User: An exposed strand edge needs hydrogen-bond partners, nearby hydrophobic side chains need cover, and the lysines and arginine around them need water or counter-charges. How can a 63-residue minibinder meet these demands on 6-carboxy-5,6,7,8-tetrahydropterin synthase from Cyanophyceae?

Target: MSKWKLVTEFTFDSAHYIRDYDGPCGRMHGHTYTVRLEATSSTLHASEHCPHPVMVADFKSLRWAKKDVTKGGLDHGILNDILPDNYETTAEMIAQYIYDETKKRIPEGVQLKVAVSETPNSWVEYEE

Starting binder: QVEIPANVFRDEDYYVYRVVTDVDENGVYSITFFVRDDGDDEVFTLYIDNKADFEALVALLQQ

Computed backbone of the complex, before any changes:
């Protein structure tokens, strides 16, 4: 059985702070986050932008977070205002948030892995 | 390695402008889509390890 894996990577700039932390991370500060998405499926799908079933998932659906906050994304935002209260603004929880929101936008049978980095040498991966 | 003519999307401000195929040293096939989204450039890479499925998809993309 064939297995297609679609990979894309993007960045967004956003600010955050960590609640109840009495150090520099407790004050508002910004990062350039790098997000890598891997979407895997045994089937290909059509989308509203392409009538042929040639995509693992819609390209726009995978990159929603890249858009600025005025367009429903994360760029130029404050993560503490965007993420629901049950998500702390750590790289681990940001990866989970992007995973949860991206899964809502893609076909149910698509497997997703989200990797997030806020520094060049540190990556967090989330998948279920 | 090889650029192919493909018209994947039809929207004026969201379209694929370049498609490149490749096969790596391990026999893994890839198709890279270069996408224009309202003035921004985006890149997506689709990996396939089956030659027949790769060739069928490439043929479909060229229709």
């Amino acid at each position: 059985m064939s297995k297609w894996k679609l990979v894309t990577e993007f960045t967004f700039d956003s600010a955050h702070y960590i609640r109840d932390y009495d150090g520099p991370c407790g004050r508002m500060h910004g990062h350039t986050y790098t997000v890598r998405l891997e979407a895997t499926s045994s089937t290909l799908h059509a989308s509203e932008h392409c009538p042929h079933p040639v995509m693992v998932a819609d390209f726009k659906s995978l990159r929603w977070a890249k858009k600025d906050v005025t367009k429903g994304g994360l760029d130029h935002g404050i993560l503490n205002d965007i993420l629901p209260d049950n998500y702390e603004t750590t790289a681990e929880m940001i990866a989970q948030y992007i995973y949860d929101e991206t899964k809502k936008r893609i076909p149910e049978g698509v497997q997703l892995k989200v990797a997030v980095s806020e520094t060049p040498n540190s990556w967090v991966e989330y998948e279920e | 390695q090889v650029e192919i003519p493909a018209n994947v999307f039809r929207d004026e401000d969201y379209y694929v402008y370049r498609v490149v195929t490749d096969v790596d040293e391990n026999g893994v096939y890839s198709i890279t889509f270069f996408v224009r989204d309202d003035g921004d450039d985006e890149v997506f890479t689709l990996y396939i390890d089956n030659k027949a499925d790769f060739e069928a998809l490439v043929a479909l993309l060229q229709q």

Advisor: It starts with its fourth strand paired along target K5 to T8, its F9, F33, V35 and F44 around target F59, and its helix against target W4, L44 and V54. All structures and effects here come from computation, with no experimental measurement. Mutations are always in the binder, and each mutant is compared with the working design, the best so far.

User: What do V8->I and L61->E do together?

Advisor: Loop residue V8 touches target C50, and helix residue L61 rests on target V54. The mutant comes out behind in the prediction. I8 reaches V54, but E61 has no lasting contact. Glutamate is probably poor cover for a valine, though the pair does not isolate it.

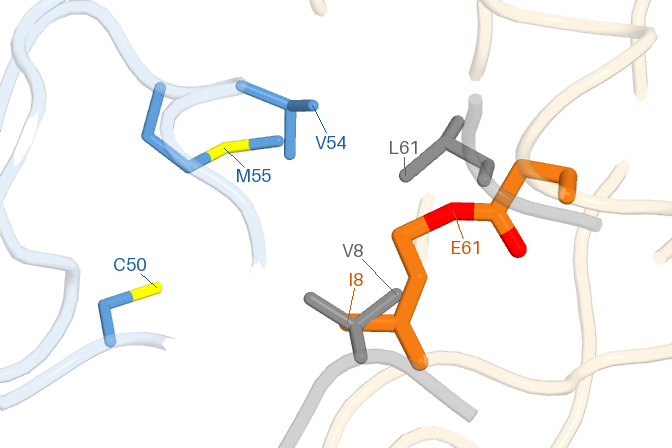
V8->I and L61->E near target C50, V54 and M55, with old side chains gray, new ones orange and target residues blue. Only one of the repeated predictions is pictured each time, with dashes for its possible hydrogen bonds; the text goes by what most predictions agree on, which may be fewer bonds.

User: And R10->Q with F44->N?

Advisor: R10, in a loop, grazes target H49 and P51. F44, on the pairing strand, contacts target L6, T8, F59, L62 and R63. Predicted affinity is about the same, so the starting design stays. Q10 makes no stable contact, while N44 keeps F59 and hydrogen-bonds to T8, perhaps offsetting the lost packing.

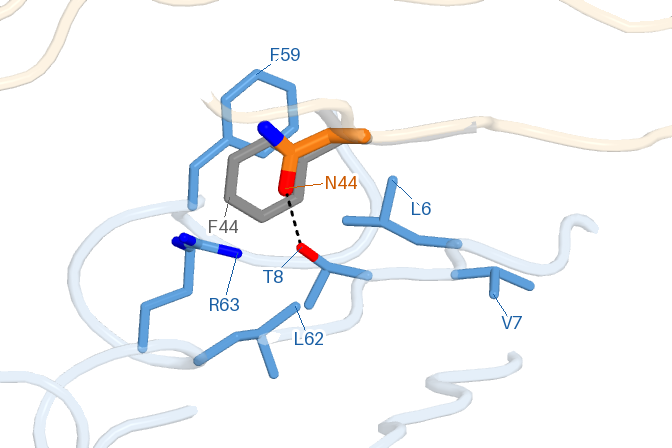
F44->N among target L6, T8, F59, L62 and R63.

User: What about L57->F and L60->F in the helix?

Advisor: Both leucines touch target V54, with L57 also on target L44 and L60 on target H52. The prediction is essentially level. Both rings keep only V54, and binder L61 loses it, so the added bulk seems to buy no extra coverage.

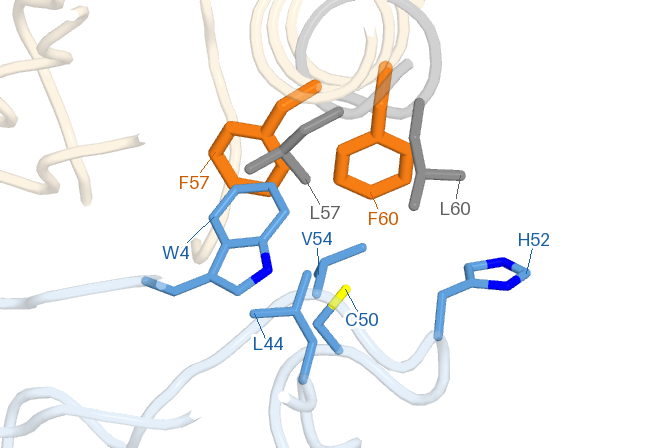
L57->F and L60->F near target W4, L44, H52 and V54.

User: How does F44->Y fare?

Advisor: F44 lies between the target strand and the helix bearing F59, L62 and R63. This mutant comes out ahead in the prediction and becomes the working design. Y44 packs against target T8, F59 and R63 and hydrogen-bonds to R63 and the F59 backbone. Binder D37 and D40 also engage target K67, although the salt bridge from binder E42 to R63 goes. Tyrosine likely suits this partly polar spot by adding a hydroxyl while keeping the ring.

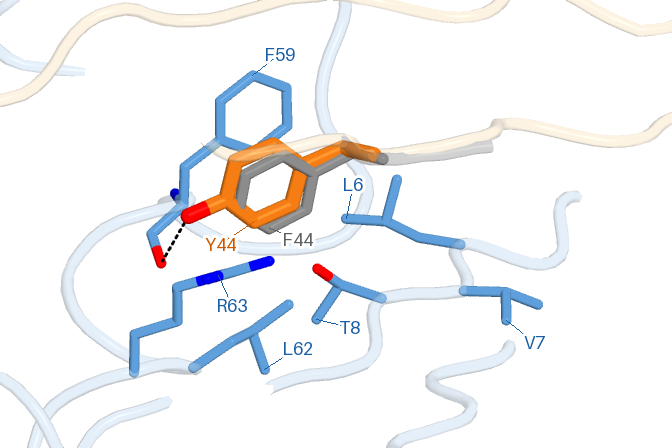
F44->Y among target T8, F59, L62 and R63.

User: What happens with D53->N?

Advisor: Helix residue D53 hydrogen-bonds to target S2 and leans on target W4. Predicted affinity hardly moves. N53 does both jobs, suggesting that neither needs a negative charge.

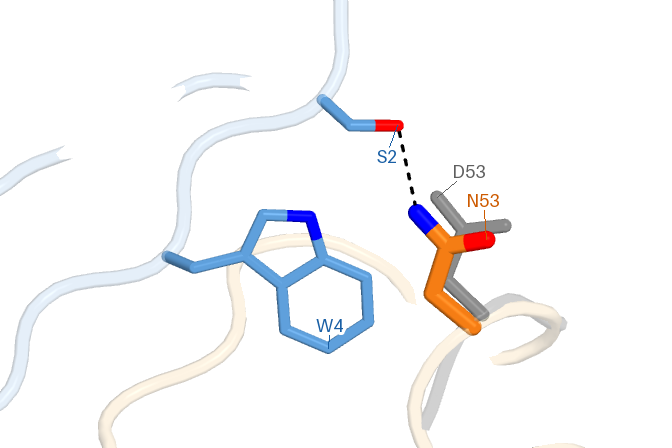
D53->N beside target S2 and W4.

User: And Y44->M?

Advisor: Y44 touches target T8 and hydrogen-bonds to target F59 and R63. Predicted affinity is much lower. M44 still meets T8 and F59, but loses R63 and the hydrogen bonds, and the links to target K67 vanish. New salt bridges elsewhere apparently cannot make up for replacing a rigid, polar-tipped ring with a flexible chain.

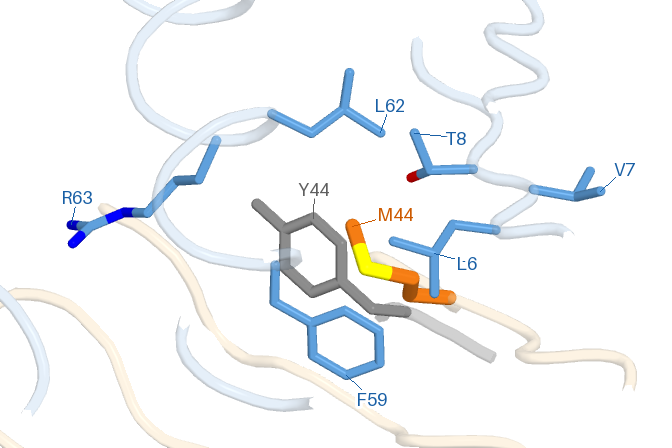
Y44->M among target T8, F59, L62 and R63.

User: What about Y14->W with Y44->H?

Advisor: Y14, on the second strand, lies against target H49 and K60, while Y44 spans target T8, F59 and R63. The pair falls behind in the prediction. W14 contacts F59 and K60. H44 touches F59 and hydrogen-bonds to T8 but misses R63. Histidine may be too short, though W14 could share the blame.

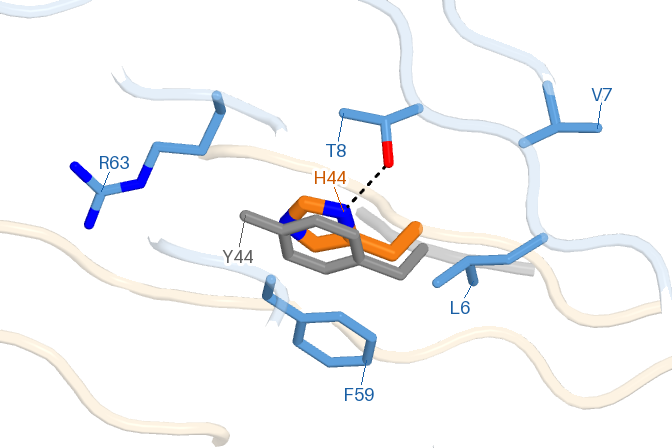
Y44->H near target T8, F59 and R63.

User: What does V8->I do alone?

Advisor: V8 sits against target C50. The prediction shows no real change, and I8 only brushes target C50 and V54. This points to L61->E as the likelier cause of the earlier paired loss.

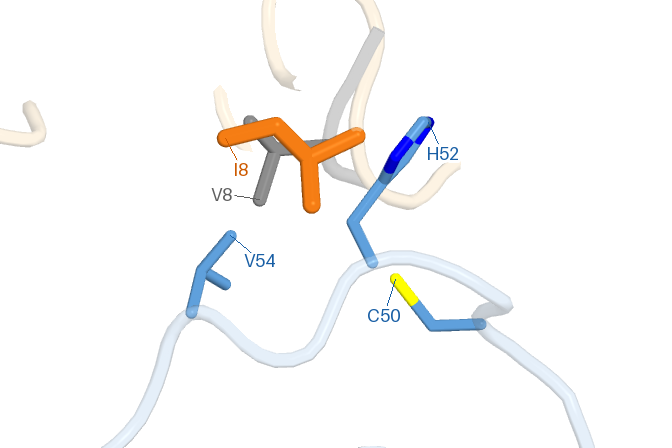
V8->I near target C50, H52 and V54.

User: And Y44->W with D53->W?

Advisor: Y44 holds target T8, F59 and R63, and D53 meets target S2 and W4. Predicted affinity is similar, so both original residues stay. The binder shifts, with W44 additionally reaching target L6, L62 and K66, and W53 lying on target S2, K3 and L44. Broader packing may compensate for the lost hydrogen bonds.

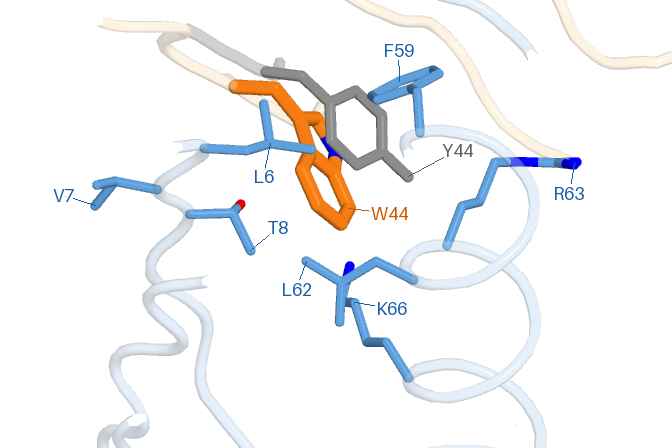
Y44->W among target L6, T8, F59, L62, R63 and K66.

User: How about N7->L?

Advisor: Loop residue N7 has no persistent partner on the target. The mutant comes out about even in the prediction. L7 finds no partner either, so this position probably lies outside the interface.

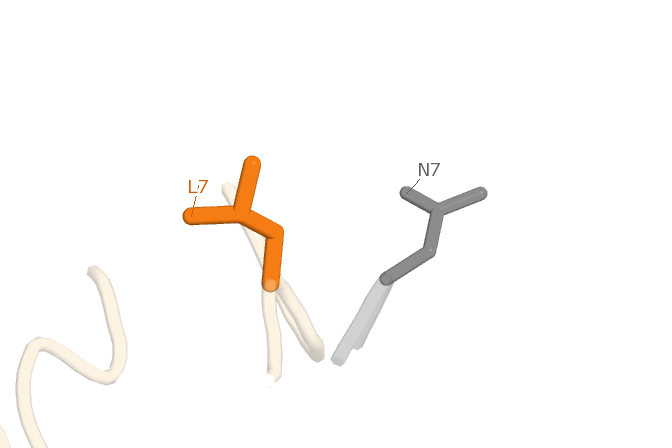
N7->L, with no target residue near enough to draw.

User: What follows from N50->D and L61->F?

Advisor: N50, in a loop, skims target S2, and L61 covers target V54. Predicted affinity is lower. The new residues keep those contacts, so local packing does not explain it. Elsewhere the links to target K67 disappear, but neither mutation can be singled out.

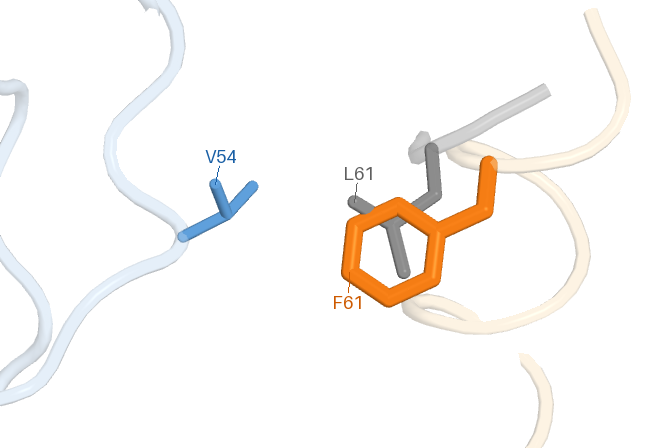
L61->F beside target V54.

User: And L46->M with L57->Y?

Advisor: Strand residue L46 touches target W4 and L6, and L57 touches target W4, L44 and V54. The prediction is roughly a tie. M46 trades L6 for target V56, while Y57 keeps its partners and hydrogen-bonds to the V54 backbone. That gain may balance losses elsewhere, including the links to target K67.

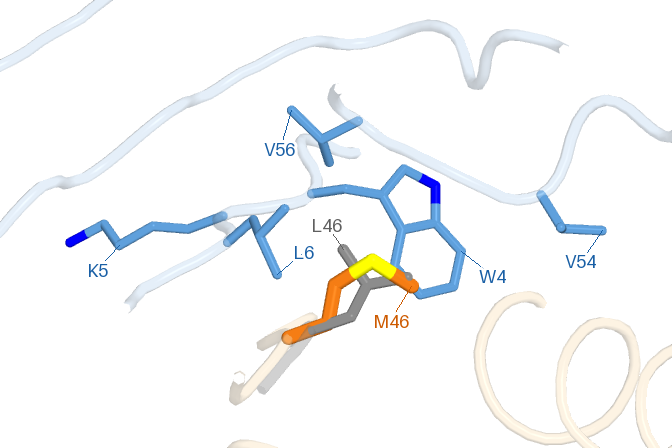
L46->M near target W4, L6 and V56.

User: What does F9->R do?

Advisor: From its loop, F9 contacts target H49, C50, M55 and F59. Predicted affinity stays about where it is. R9 packs against H49 and hydrogen-bonds with the target backbone at E48 and H49, so polar contacts seem able to replace hydrophobic ones here. The working design still carries only F44->Y.

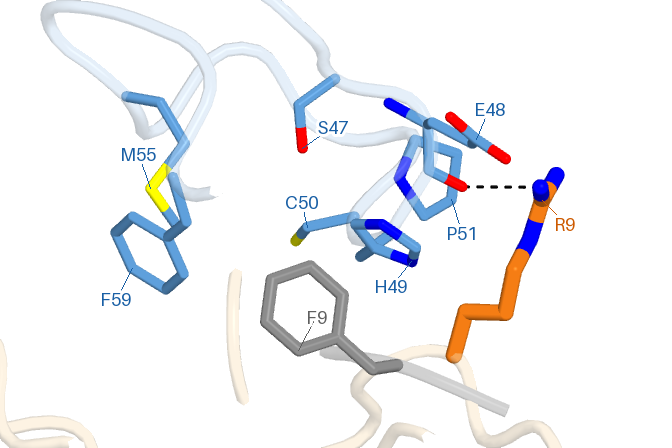
F9->R near target E48, H49, C50, M55 and F59.

User: What about D11->E and T45->D?

Advisor: Loop residue D11 hydrogen-bonds to target H49, and T45 pairs with target V7 through the backbone. Predicted affinity is higher, and both mutations join the working design. E11 keeps the hydrogen bond and now also packs against H49, while D45 preserves the pairing. Glutamate's extra reach is a plausible reason, as is added negative charge near a basic site, but the two are not separated.

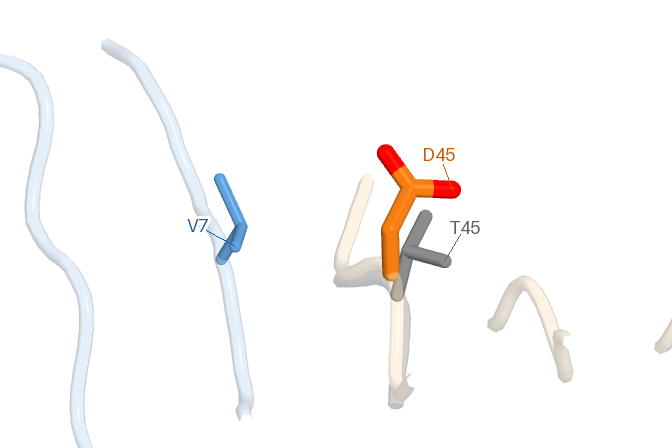
T45->D beside target V7.

User: And V8->I with Y47->W?

Advisor: V8 now only grazes target H49, C50, V54 and M55. Y47 pairs with the backbone of target K5 and rests its ring on target V7. The mutant comes out behind in the prediction. I8 remains peripheral, and W47 keeps the pairing but leaves V7. Since V8->I alone is neutral in an earlier design, tryptophan is the likelier cause.

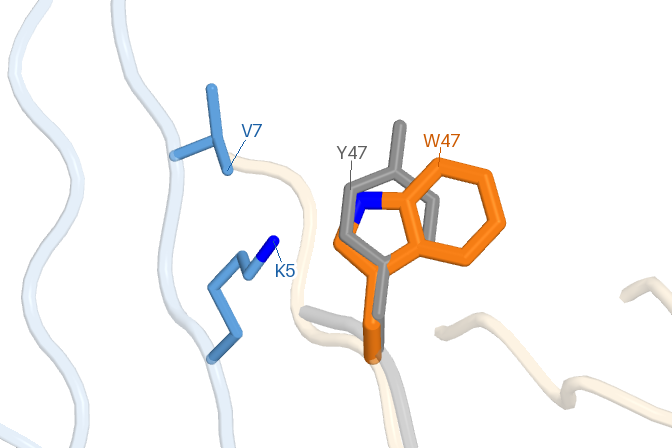
Y47->W beside target K5 and V7.

User: How does L57->I fare?

Advisor: L57 sits among target W4, L44 and V54. This mutant lands far behind in the prediction. I57 has the same partners, yet binder L46 loses W4, binder I48 loses target S2, and binder D37 loses a salt bridge to target K60. Branching next to the backbone may disturb how the helix seats. That would fit the tolerance of phenylalanine and tyrosine, which lack this branch.

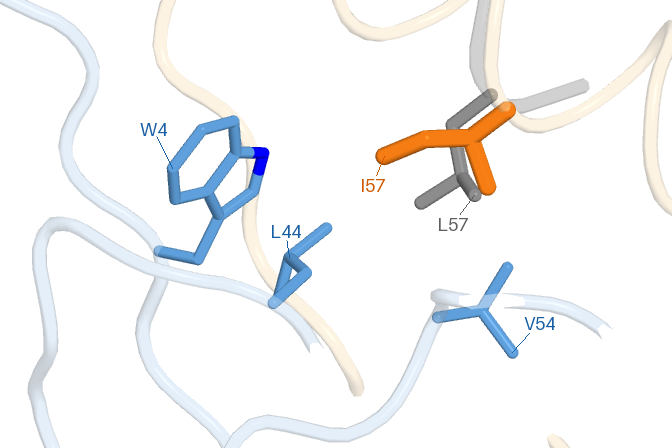
L57->I among target W4, L44 and V54.

User: What about Y14->E with E42->K?

Advisor: Y14 contacts target H49 and K60, and E42, on the pairing strand, lies against target R63. Predicted affinity is far lower. E14 forms a salt bridge with K60 but gives up H49, while K42 puts a positive charge beside R63. Repulsion and the missing ring may both contribute.

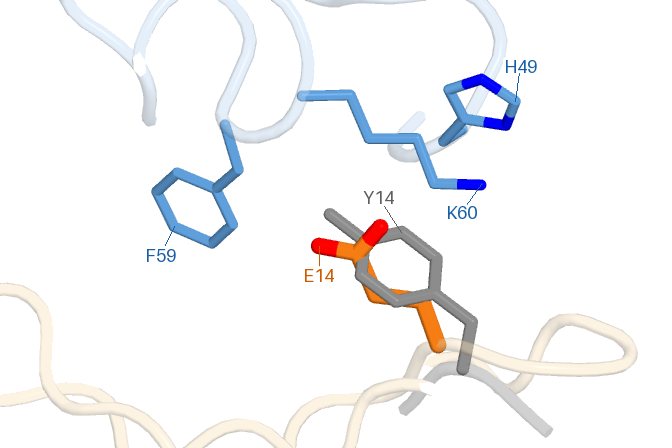
Y14->E near target H49, F59 and K60.

User: And L46->F with Y47->W?

Advisor: L46 meets target W4 and L6, and Y47 meets target K5 and V7. The prediction puts this pair far behind. F46 adds target M55, W47 packs against K5 instead of V7, and the binder shifts, taking its F9 and E11 off target H49. Enlarging adjacent strand residues probably prevents the original fit.

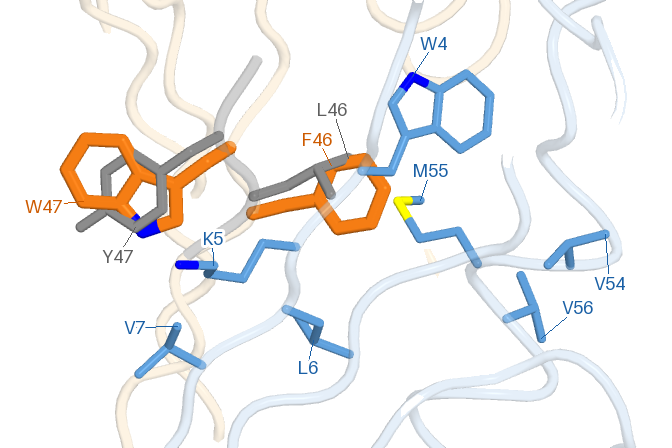
L46->F and Y47->W near target W4, K5, L6, V7 and M55.

User: What do I48->V and D49->A do?

Advisor: I48, on the pairing strand, touches target S2 and W4, while loop residue D49 has no regular contact. The mutant comes out ahead in the prediction, and both mutations are kept. V48 retains only W4, A49 stays free of the target, and binder Y47 regains its packing on target K5. Smaller side chains may let the strand settle, but the contacts explain little and neither mutation is isolated.

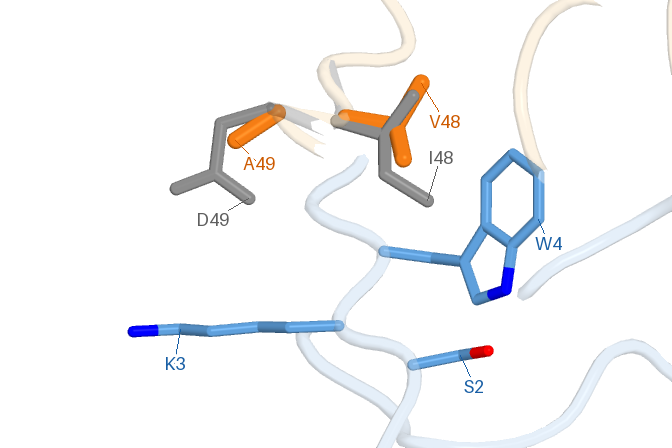
I48->V and D49->A near target S2, K3 and W4.

User: Which design is best overall, and what does this target want?

Advisor: The best carries D11->E, F44->Y, T45->D, I48->V and D49->A. Its interface is modelled with confidence, and its predicted affinity is much higher than that of the start.

Final binder: QVEIPANVFREEDYYVYRVVTDVDENGVYSITFFVRDDGDDEVYDLYVANKADFEALVALLQQ

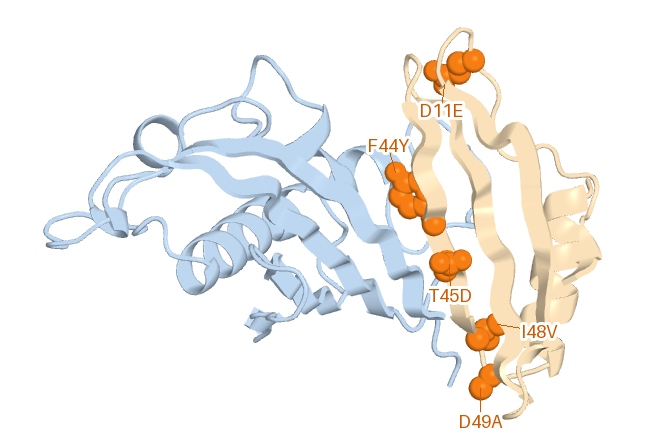
The final complex, with the target pale blue, the binder pale orange and side chains that differ from the start as orange spheres.

The predictions favor a binder strand, positions 43 to 47, whose backbone bonds to target K5, V7 and T8. The clearest gain is tyrosine at binder 44, packing on target T8 and F59 and hydrogen-bonding to target R63. Tryptophan keeps level there in a paired mutant, whereas methionine falls far behind.

The hydrophobic patch of target W4, L6, L44 and V54 is well served by moderate side chains: binder L46, V48, L57, L60 and L61. Binder F9, F33 and V35 cover target F59, though position 9 also accepts arginine. At the rim, the favored design sets its E11 and Y14 against target H49, and its acidic D37, D40 and E42 against target K60, K67 and R63.

The predictions argue strongly against isoleucine at binder 57. On the less certain evidence of paired mutations, they also disfavor tryptophan at 47, especially with phenylalanine at 46, lysine at 42 together with glutamate at 14, and glutamate or phenylalanine at 61.